The starting design is an antibody Fv that sits across loops, strands and helices of a GNAT family acetyltransferase from Lactobacillales. The binding effects described here come from computed structures, and none has been measured.

Target sequence: MREKLKHAYQTERLVLAPVTIDDAPDMFEYASNPENAYYVFETNKTLEDTKDIIQKIFIENGLGKFGIFLNEKLIGTIYFLNLDDRNKSAELSYVLNKKFEGHGYATEAAIKLRDIFFTELEGERLYARHTFDNLKSMNLIARIGMKIEGTLRKSYCFHGRQVDLAIWSMTRDDL

Starting design: VH: DVQLQESGPSLVKPSQTLSLTCSVTGDSKKKPSYSWIRKFPGNRLEYMGYVRSDGFAFYNPSLKSRISITRDTSKNQYYLDLNSVTTEDTATYYCANKNYEYWGQGTLVTVSA VL: DIVLTQSPATLSVTPGNSVSLSCRASQSVIDELHWYQQKSHESPRLLIKAASTRLSGIPSRFSGSGSGTDFTLSINSVETEDFGMYFCQQYLSFPVTFGGGTKLEIK

The predicted pose of the binder on its target:
């Protein structure tokens, strides 16, 4: 599974490729916006905060993590979490710059990684989690063909509260 | 200041490969991506593609079967190859940095038998 | 592709007067629109980014406005050095596209 991941992938309109330090200004645009960061990460206050995140998360621990590029601009990130070669499973997670919503970009990126996971990576189970009030994530997860599995009760500490997560999945047979 | 200059042939025959070089001096630090843009007779501009610092290139889908953009970091040079040209590829070709703040002077390429 | 339609195609003006150039997008580009000036035998020069942000070194007589589908470049008190072509460019949707240009010429 991990050995079969390519450096980059192309879609109709997007390139999914590693994030570099030079992408920090583009990432900071959405990472510094509290409305963009609300469900995903702590709001970045400075460009250096964003460079630190890129170094630690996307460079040092970058396997299966991609920038979403529209032309030359980084407009978000999408990645596999919890890649499990033994059980052939992974979690899909994403964030998109709010300015670029409403054009199907996140769906296009998610479909590409979904298809790669079940074909090139020979995965069996892809899942996603979201807080119940995160309707945008729920709608994308449903749109790419996942089915709800249940509720992870009080499984997540979110802005100082213990909240439930919805968990969705799809299997290879769902394609 | 950053300066960009295009170089290559001014005349190319149909079906051949158009090859251009963008040479960069005084590079503004932390802007490693460079784009190719062309201007047709009649003032129509077309984005062609760009190349990142890691060598990965992005292409306009209208050109993706014919275009290659590469770089040589040690020479600070960026290359455009456009295969199987026709007279419709006659244009002035520009290179620019990622944010389009710096452009080369442009080089006219005529495709003619 | 998003089509950018610039009007008028040619605009004749006496120096000292003010002008406005229009760019209309076939669908919303929010504020992701740039304005360029291109004089004869020169490369394009970026004037305005993101609809309204003037670049350093660009004279204050240039300003940009608009959002969505309708955008305007304004030039207060046109100077003789301002004559040439003006282009708009959108960067919201793939691929990046340019308008057909407006030629600003002396009356």
């Amino acid at each position: 599974m991990r050995e079969k991941l390519k450096h980059a992938y192309q879609t109709e309109r997007l390139v999914l490729a590693p994030v570099t330090i030079d992408d920090a200004p583009d990432m900071f645009e959405y990472a510094s916006n509290p409305e963009n960061a609300y469900y995903v990460f702590e709001t970045n206050k400075t460009l250096e905060d964003t460079k630190d995140i890129i170094q630690k998360i996307f460079i040092e621990n970058g396997l299966g993590k991609f920038g979403i590029f529209l032309n030359e601009k980084l407009i978000g990130t999408i990645y596999f979490l919890n890649l499990d070669d033994r059980n052939k499973s992974a979690e899909l997670s994403y964030v998109l710059n709010k300015k670029f919503e409403g054009h199907g970009y996140a769906t296009e990126a998610a479909i590409k990684l979904r298809d790669i996971f079940f074909t090139e990576l020979e995965g069996e189970r892809l899942y996603a989690r979201h807080t119940f009030d995160n309707l945008k994530s729920m709608n994308l997860i449903a749109r790419i063909g996942m089915k709800i599995e249940g509720t992870l009760r009080k499984s997540y500490c979110f802005h100082g509260r213990q909240v439930d997560l919805a968990i969705w999945s799809m299997t290879r047979d769902d394609l | 200041d950053v300066q960009l200059q295009e170089s290559g042939p001014s005349l190319v025959k149909p079906s051949q490969t158009l090859s251009l070089t963008c040479s960069v001096t005084g590079d503004s630090k932390k802007k490693p991506s460079y784009s190719w843009i062309r201007k047709f007779p009649g003032n129509r501009l077309e984005y062609m593609g760009y190349v990142r610092s890691d060598g990965f290139a992005f292409y306009n889908p209208s050109l993706k079967s014919r275009i290659s953009i590469t770089r040589d970091t040690s020479k600070n040079q960026y290359y455009l190859d456009l295969n199987s040209v026709t007279t419709e590829d006659t244009a002035t070709y520009y290179c620019a940095n990622k944010n389009y703040e710096y452009w080369g002077q442009g080089t006219l390429v005529t495709v003619s038998a | 592709d998003i089509v950018l339609t610039q009007s008028p195609a040619t605009l004749s003006v006496t120096p000292g007067n003010s002008v406005s150039l229009s760019c209309r997008a076939s669908q919303s580009v929010i504020d992701e629109l740039h304005w360029y000036q291109q004089k004869s035998h020169e490369s394009p020069r970026l004037l305005i980014k993101a609809a309204s942000t003037r670049l350093s070194g660009i004279p204050s007589r240039f300003s940009g406005s608009g959002s969505g589908t309708d955008f305007t470049l304004s030039i207060n008190s046109v100077e003789t050095e301002d004559f040439g072509m003006y282009f708009c460019q959108q960067y919201l949707s793939f691929p990046v596209t340019f308008g057909g240009g407006t030629k600003l010429e002396i009356k």

Numbering runs sequentially along each chain. Antibody residues are marked VH or VL, and unmarked residues belong to the target.

VH surrounds the loop residue Glu72, hydrogen-bonding to it through VH Ser35, VH Tyr47 and VH Tyr100, while VH Lys98 pairs with Asp26. VL CDR1 meets Lys99, and VL CDR3 lies against Arg13, Asn71 and Phe100. Each round modifies the baseline, the best design so far.

## Round 1: VH CDR2 and two VL loops

Q: What does VH Asp54→Thr + VL Asp31→Glu + VL Leu92→Trp + VL Ser93→Tyr do?

A: It ranks far lower, with no reliable pose. In the baseline, VL Asp31 forms a salt bridge with Lys99 and VL Leu92 rests on Phe100 and His103; the other positions only graze the target. Adjacent aromatics may crowd VL CDR3, but no mutation is isolated.

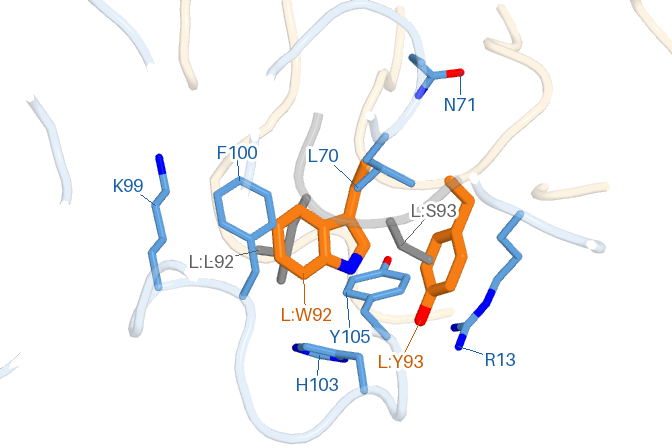
VL Leu92→Trp + VL Ser93→Tyr near Leu70, Phe100 and His103, with old side chains gray, new ones orange and target residues blue. In every panel, a dashed line is a polar contact in that particular model; the discussion ignores those that don't recur across predictions.

## Round 2: Both CDR3 loops and VH CDR1

Q: How does VH Ser35→Gly + VH Lys98→Arg + VL Leu92→Trp + VL Ser93→Arg fare?

A: The predicted effect is strongly negative, and the placement is uncertain. Glycine lacks the hydroxyl that VH Ser35 offers Glu72. Arginine keeps the charge that VH Lys98 presents to Asp26, but changes its shape. Either could matter, as could the added VL bulk.

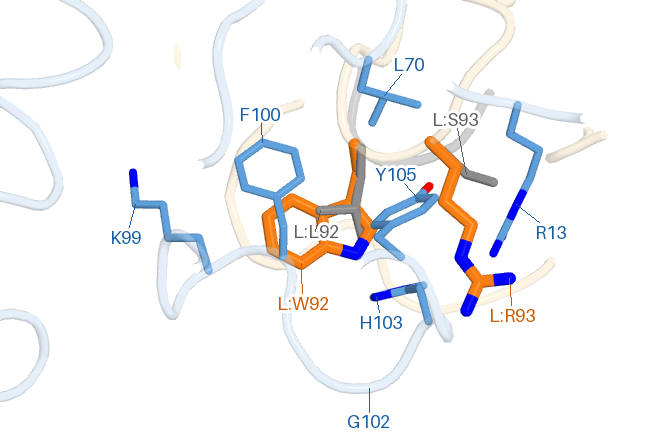
VL Leu92→Trp + VL Ser93→Arg, overlaid on the baseline pose near Leu70, Phe100 and Tyr105.

## Round 3: A ring in VL CDR3

Q: What happens with VL Phe94→Ala?

A: Computed binding goes up, making this the baseline. The ring lay against Arg13 and Asn71, whereas alanine just brushes Asn71. VL Glu32 gains packing on Lys73 and Lys99, while VH Lys98 loses its packing on Glu72. Removing bulk from this polar spot may let VL settle closer.

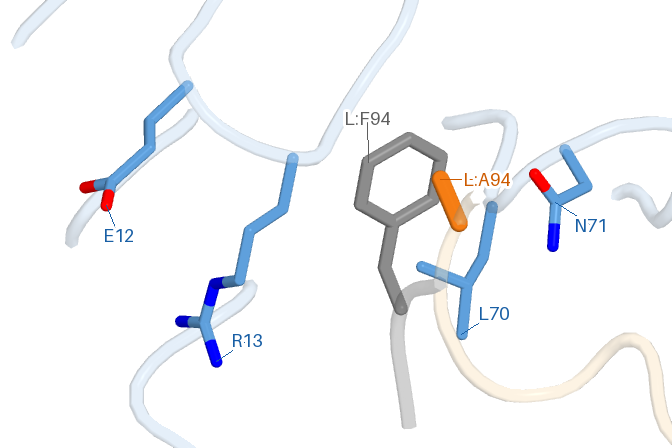
VL Phe94→Ala beside Arg13 and Asn71.

## Round 4: Around Pro18 and Asp22

Q: What about VH Pro32→Gln + VH Arg52→Met + VL Ser93→Arg?

A: Predicted binding is much weaker, and no clear pose emerges. VH Pro32 had rested on Asp22, and VL Ser93 made a backbone hydrogen bond to Asn71. Methionine cannot replace the hydrogen bond from VH Arg52 to the Pro18 backbone, one plausible cost.

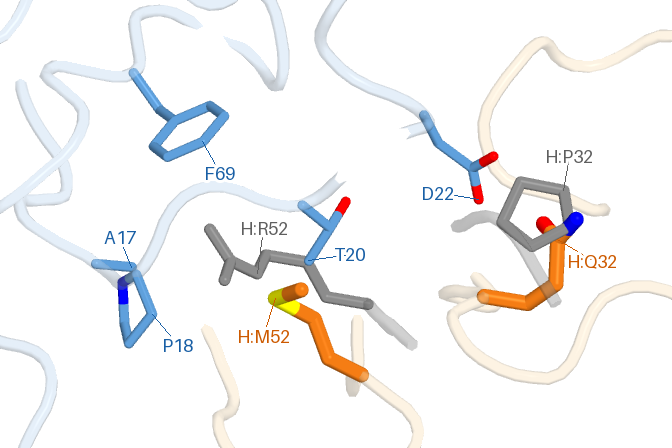
VH Arg52→Met + VH Pro32→Gln near Pro18, Asp22 and Phe69.

## Round 5: A side chain in VL CDR1

Q: How does VL Ile30→Tyr compare?

A: It ranks lower. Tyrosine keeps isoleucine's contact with Lys99 and adds His103. Elsewhere, VH Lys98 regains packing on Glu72 and VL Leu92 bonds to Tyr105. However, hydrogen bonds from VH Tyr47 to Glu72 and VL Tyr91 to Asn71 vanish, along with VL Leu92's packing on Leu70. The ring may nudge the antibody off that central loop.

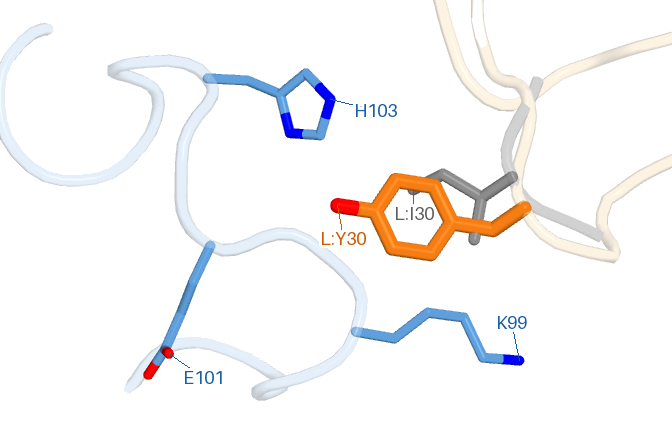
VL Ile30→Tyr beside Lys99 and His103.

## Round 6: Near Glu72 and Val15

Q: What follows from VH Ser35→Asn + VH Phe56→Tyr + VL Ser93→Val?

A: The set is predicted to be highly deleterious, leaving the pose unresolved. Asparagine may be too long to reproduce VH Ser35's bond to Glu72, and tyrosine adds a hydroxyl to a ring resting on nonpolar Ala8 and Val15. Their effects cannot be separated from the valine's.

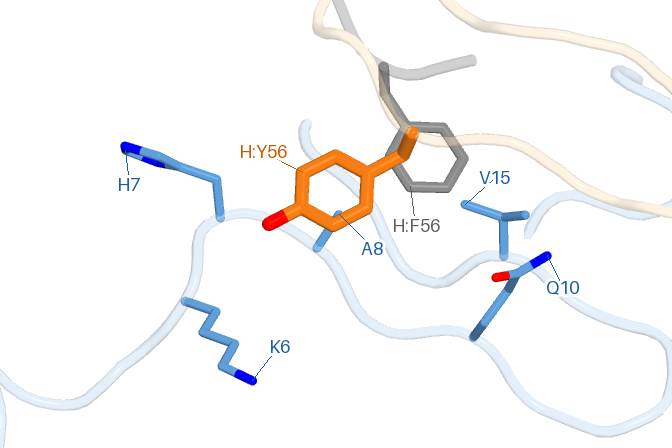
VH Phe56→Tyr near Ala8, Gln10 and Val15.

## Round 7: Facing the acidic helix

Q: What does VH Pro32→Leu + VH Asp54→His + VH Lys98→Leu + VL Ser93→Val do?

A: Computed binding falls sharply, without a dependable pose. In this baseline, VH Lys98 forms salt bridges with Asp23 and Asp26 and hydrogen-bonds to the Glu72 backbone. Leucine's side chain can do neither, making it a likely, though unproven, contributor.

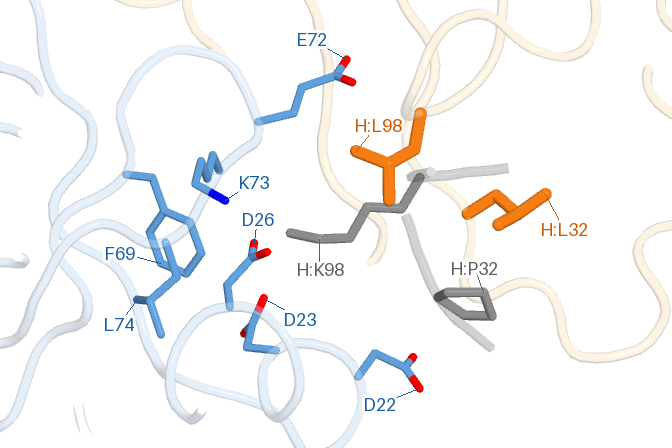
VH Lys98→Leu + VH Pro32→Leu near Asp22, Asp23, Asp26 and Glu72.

## Round 8: VL CDR1 and CDR3

Q: How does VL Glu32→Gln + VL Tyr91→Val + VL Ser93→Leu turn out?

A: Predicted binding is much stronger, and all three mutations carry forward. VL Glu32 paired with Lys99 but sat near the like-charged Glu29. Glutamine sheds both interactions while staying against Lys73 and Phe100. VL Val91 preserves the backbone bond to Asn71, and VL Leu93 trades its own for packing on Arg13 and Leu70. Glu72 switches partners from VH Tyr47 to VH Ser33. Reduced repulsion and new nonpolar contact may share the credit.

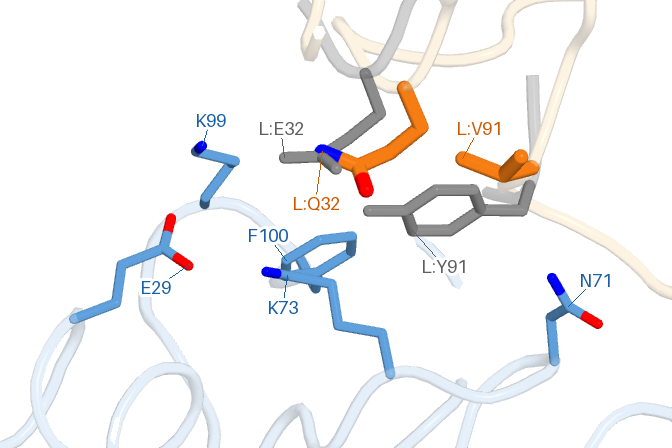
VL Glu32→Gln + VL Tyr91→Val near Glu29, Asn71, Lys73 and Phe100.

## Round 9: VH CDR1 and CDR2

Q: What comes of VH Lys31→Asp + VH Pro32→Lys + VH Ser53→Pro + VH Gly55→Asp?

A: The predicted effect is positive, so this becomes the baseline. VH Asp31 shifts a backbone hydrogen bond from Asp22 to Thr20 and also packs there. VH Lys32 keeps the Asp22 contact, where positive charge could suit the acidic surface. VH Pro53 still only skims Thr20, and VH Asp55 makes no lasting contact. VH Arg52 gains Ala17, while VH Ser33 releases Glu72. No single cause stands out.

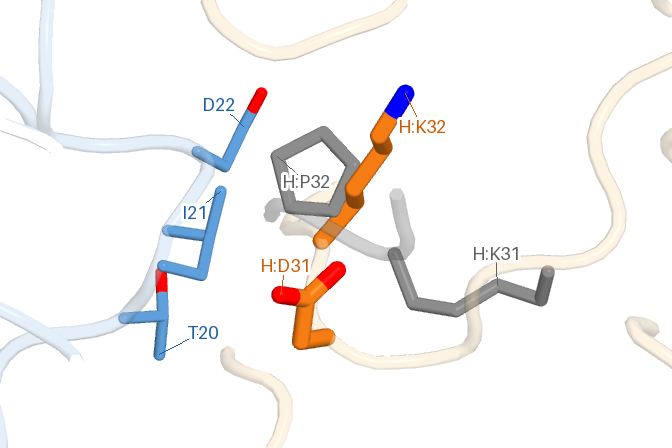
VH Lys31→Asp + VH Pro32→Lys near Thr20 and Asp22, with the old binder overlaid on the new pose.

## Round 10: Around Lys99 and Phe100

Q: What about VH Phe56→Asn + VL Asp31→Trp + VL Gln32→Tyr + VL Leu92→Met?

A: The variant ranks far lower and cannot be placed reliably. It removes the charge pairing VL Asp31 with Lys99 and the VH ring covering Ala8, Gln10 and Val15. It also alters both VL Gln32 and VL Leu92 against Phe100, so the cause is ambiguous.

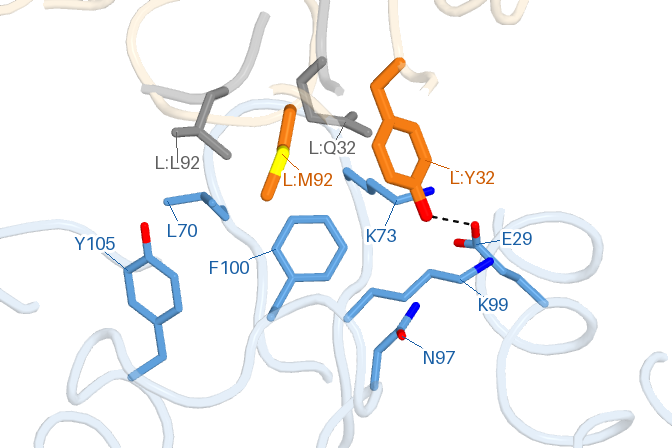
VL Gln32→Tyr + VL Leu92→Met near Leu70, Lys73 and Phe100.

## Round 11: Charges and a ring

Q: How does VH Asp31→Gly + VH Arg52→Glu + VL Ile30→Tyr + VL Leu93→Lys fare?

A: Predicted binding is far weaker, with the pose in doubt. Glutamate cannot donate VH Arg52's bond to Pro18, lysine brings charge beside nonpolar Leu70, and glycine drops the side chain at Thr20. Only the tyrosine has been tried alone, ranking lower in round 5.

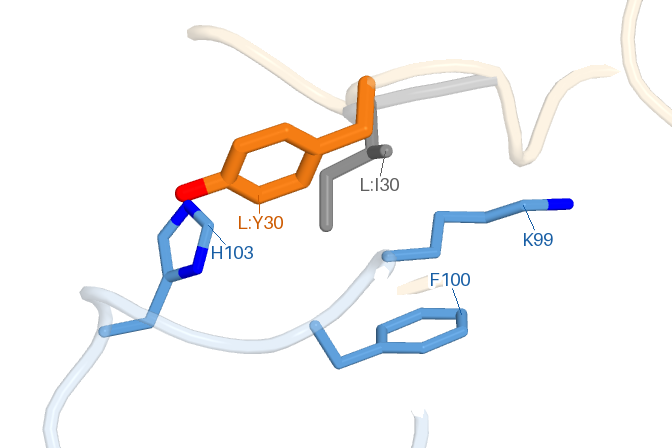
VL Ile30→Tyr, overlaid on the baseline pose near Lys99, Phe100 and His103.

## Round 12: VH CDR2 and VL CDR1

Q: What happens with VH Arg52→Tyr + VH Pro53→Asn + VH Phe56→Ser + VL Asp31→Tyr?

A: Computed binding goes down steeply, and no convincing pose appears. VH Arg52 had spanned Ala17, Pro18 and Phe69, with VH Phe56 covering Val15. Replacing both probably disturbs that patch, although VL also loses the charge facing Lys99.

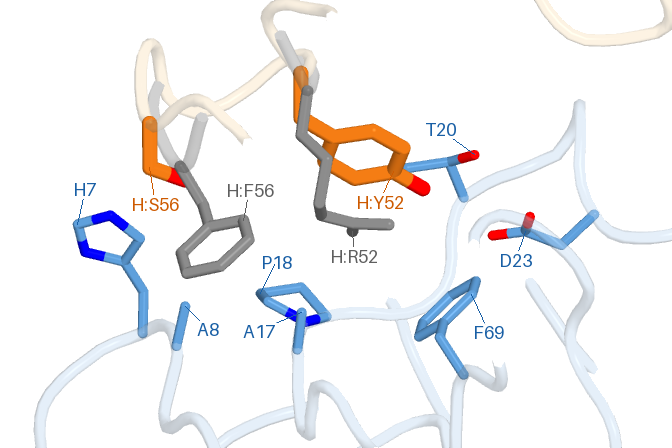
VH Arg52→Tyr + VH Phe56→Ser, overlaid on the baseline pose near Ala8, Pro18 and Phe69.

## Round 13: Around Glu72

Q: What does VH Asp31→Phe + VH Ser35→Val + VH Tyr50→Asp + VL Asp31→Glu do?

A: The predicted effect is heavily negative, and the binding position is unclear. Valine cannot supply VH Ser35's hydrogen bond to Glu72, and aspartate replaces a ring lying against that same acid. Contacts with Thr20 and Lys99 may suffer too.

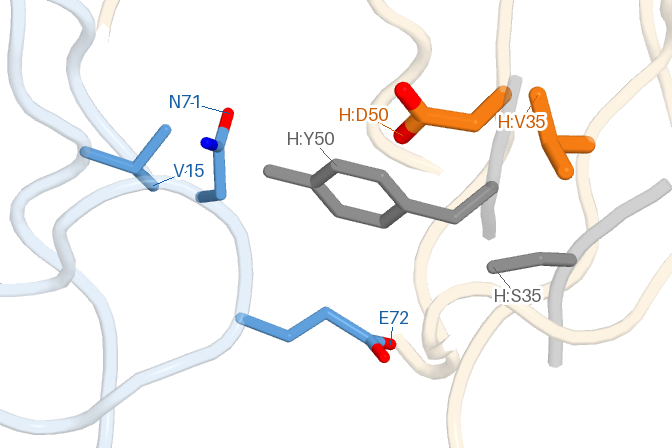
VH Tyr50→Asp + VH Ser35→Val near Asn71 and Glu72.

## Round 14: One position in VH CDR2

Q: What does VH Tyr50→Asp do alone?

A: It is predicted to be strongly deleterious. Tyrosine hydrogen-bonded to the Asn71 backbone and lay against Glu72; aspartate does neither and puts a negative charge near Glu72. VH Ser35 loses Glu72, and VH CDR1 loses its bond to Thr20 and packing on Asp22, despite new VH CDR2 contacts with Tyr9 and Val15. Repulsion and the missing ring probably both matter, and could suffice to explain round 13.

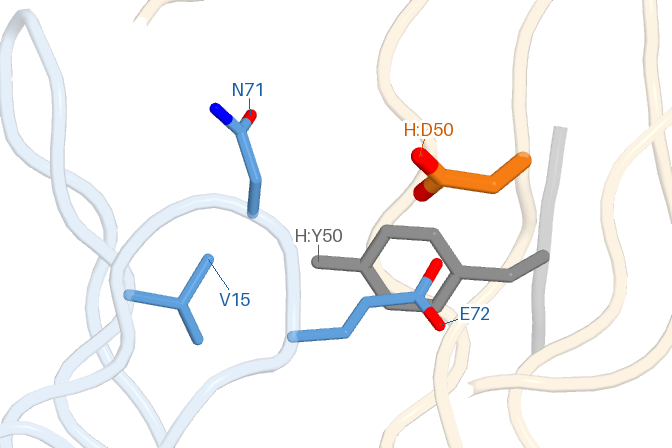
VH Tyr50→Asp beside Val15, Asn71 and Glu72.

## What the target wants

The best design comes from round 9 and also carries the mutations of rounds 3 and 8. Its predicted binding is far stronger than the starting design's, with a confidently modelled interface.

Final design: VH: DVQLQESGPSLVKPSQTLSLTCSVTGDSKKDKSYSWIRKFPGNRLEYMGYVRPDDFAFYNPSLKSRISITRDTSKNQYYLDLNSVTTEDTATYYCANKNYEYWGQGTLVTVSA VL: DIVLTQSPATLSVTPGNSVSLSCRASQSVIDQLHWYQQKSHESPRLLIKAASTRLSGIPSRFSGSGSGTDFTLSINSVETEDFGMYFCQQVLLAPVTFGGGTKLEIK

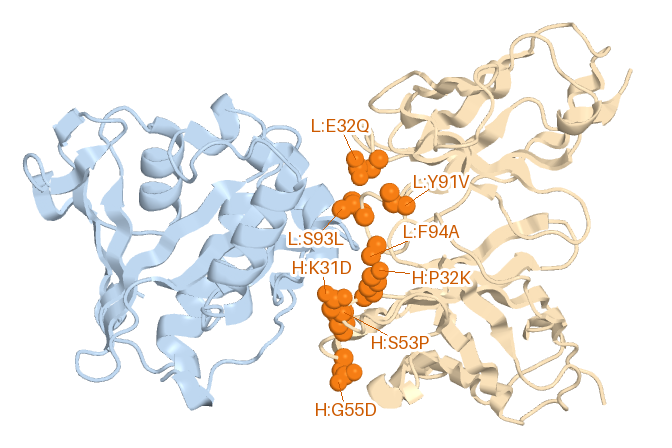
The final complex, with the target pale blue, the binder pale orange and side chains that differ from the start as orange spheres.

The predictions favor hydrogen-bond donors around Asn71 and Glu72: VH Tyr50, the best supported, alongside VH Ser35 and VH Tyr100. They favor positive VH Lys98 facing Asp23 and Asp26, VH Arg52 reaching the Pro18 backbone, aromatic VH Phe56 over Val15, and acidic VL Asp31 at Lys99. These preferences rest mostly on contacts and grouped mutations. VH Asp31 and VH Lys32 extend the interface along Thr20 and Asp22.

In VL, the predictions favor aliphatic VL Ile30, VL Leu92 and VL Leu93 against the patch around Leu70 and Phe100, neutral VL Gln32 near Glu29, and compact VL Val91 and VL Ala94. They disfavor an acid at VH position 50, and the aromatic rings tried at VL positions 30 and 94, even though those rings touch more of the target.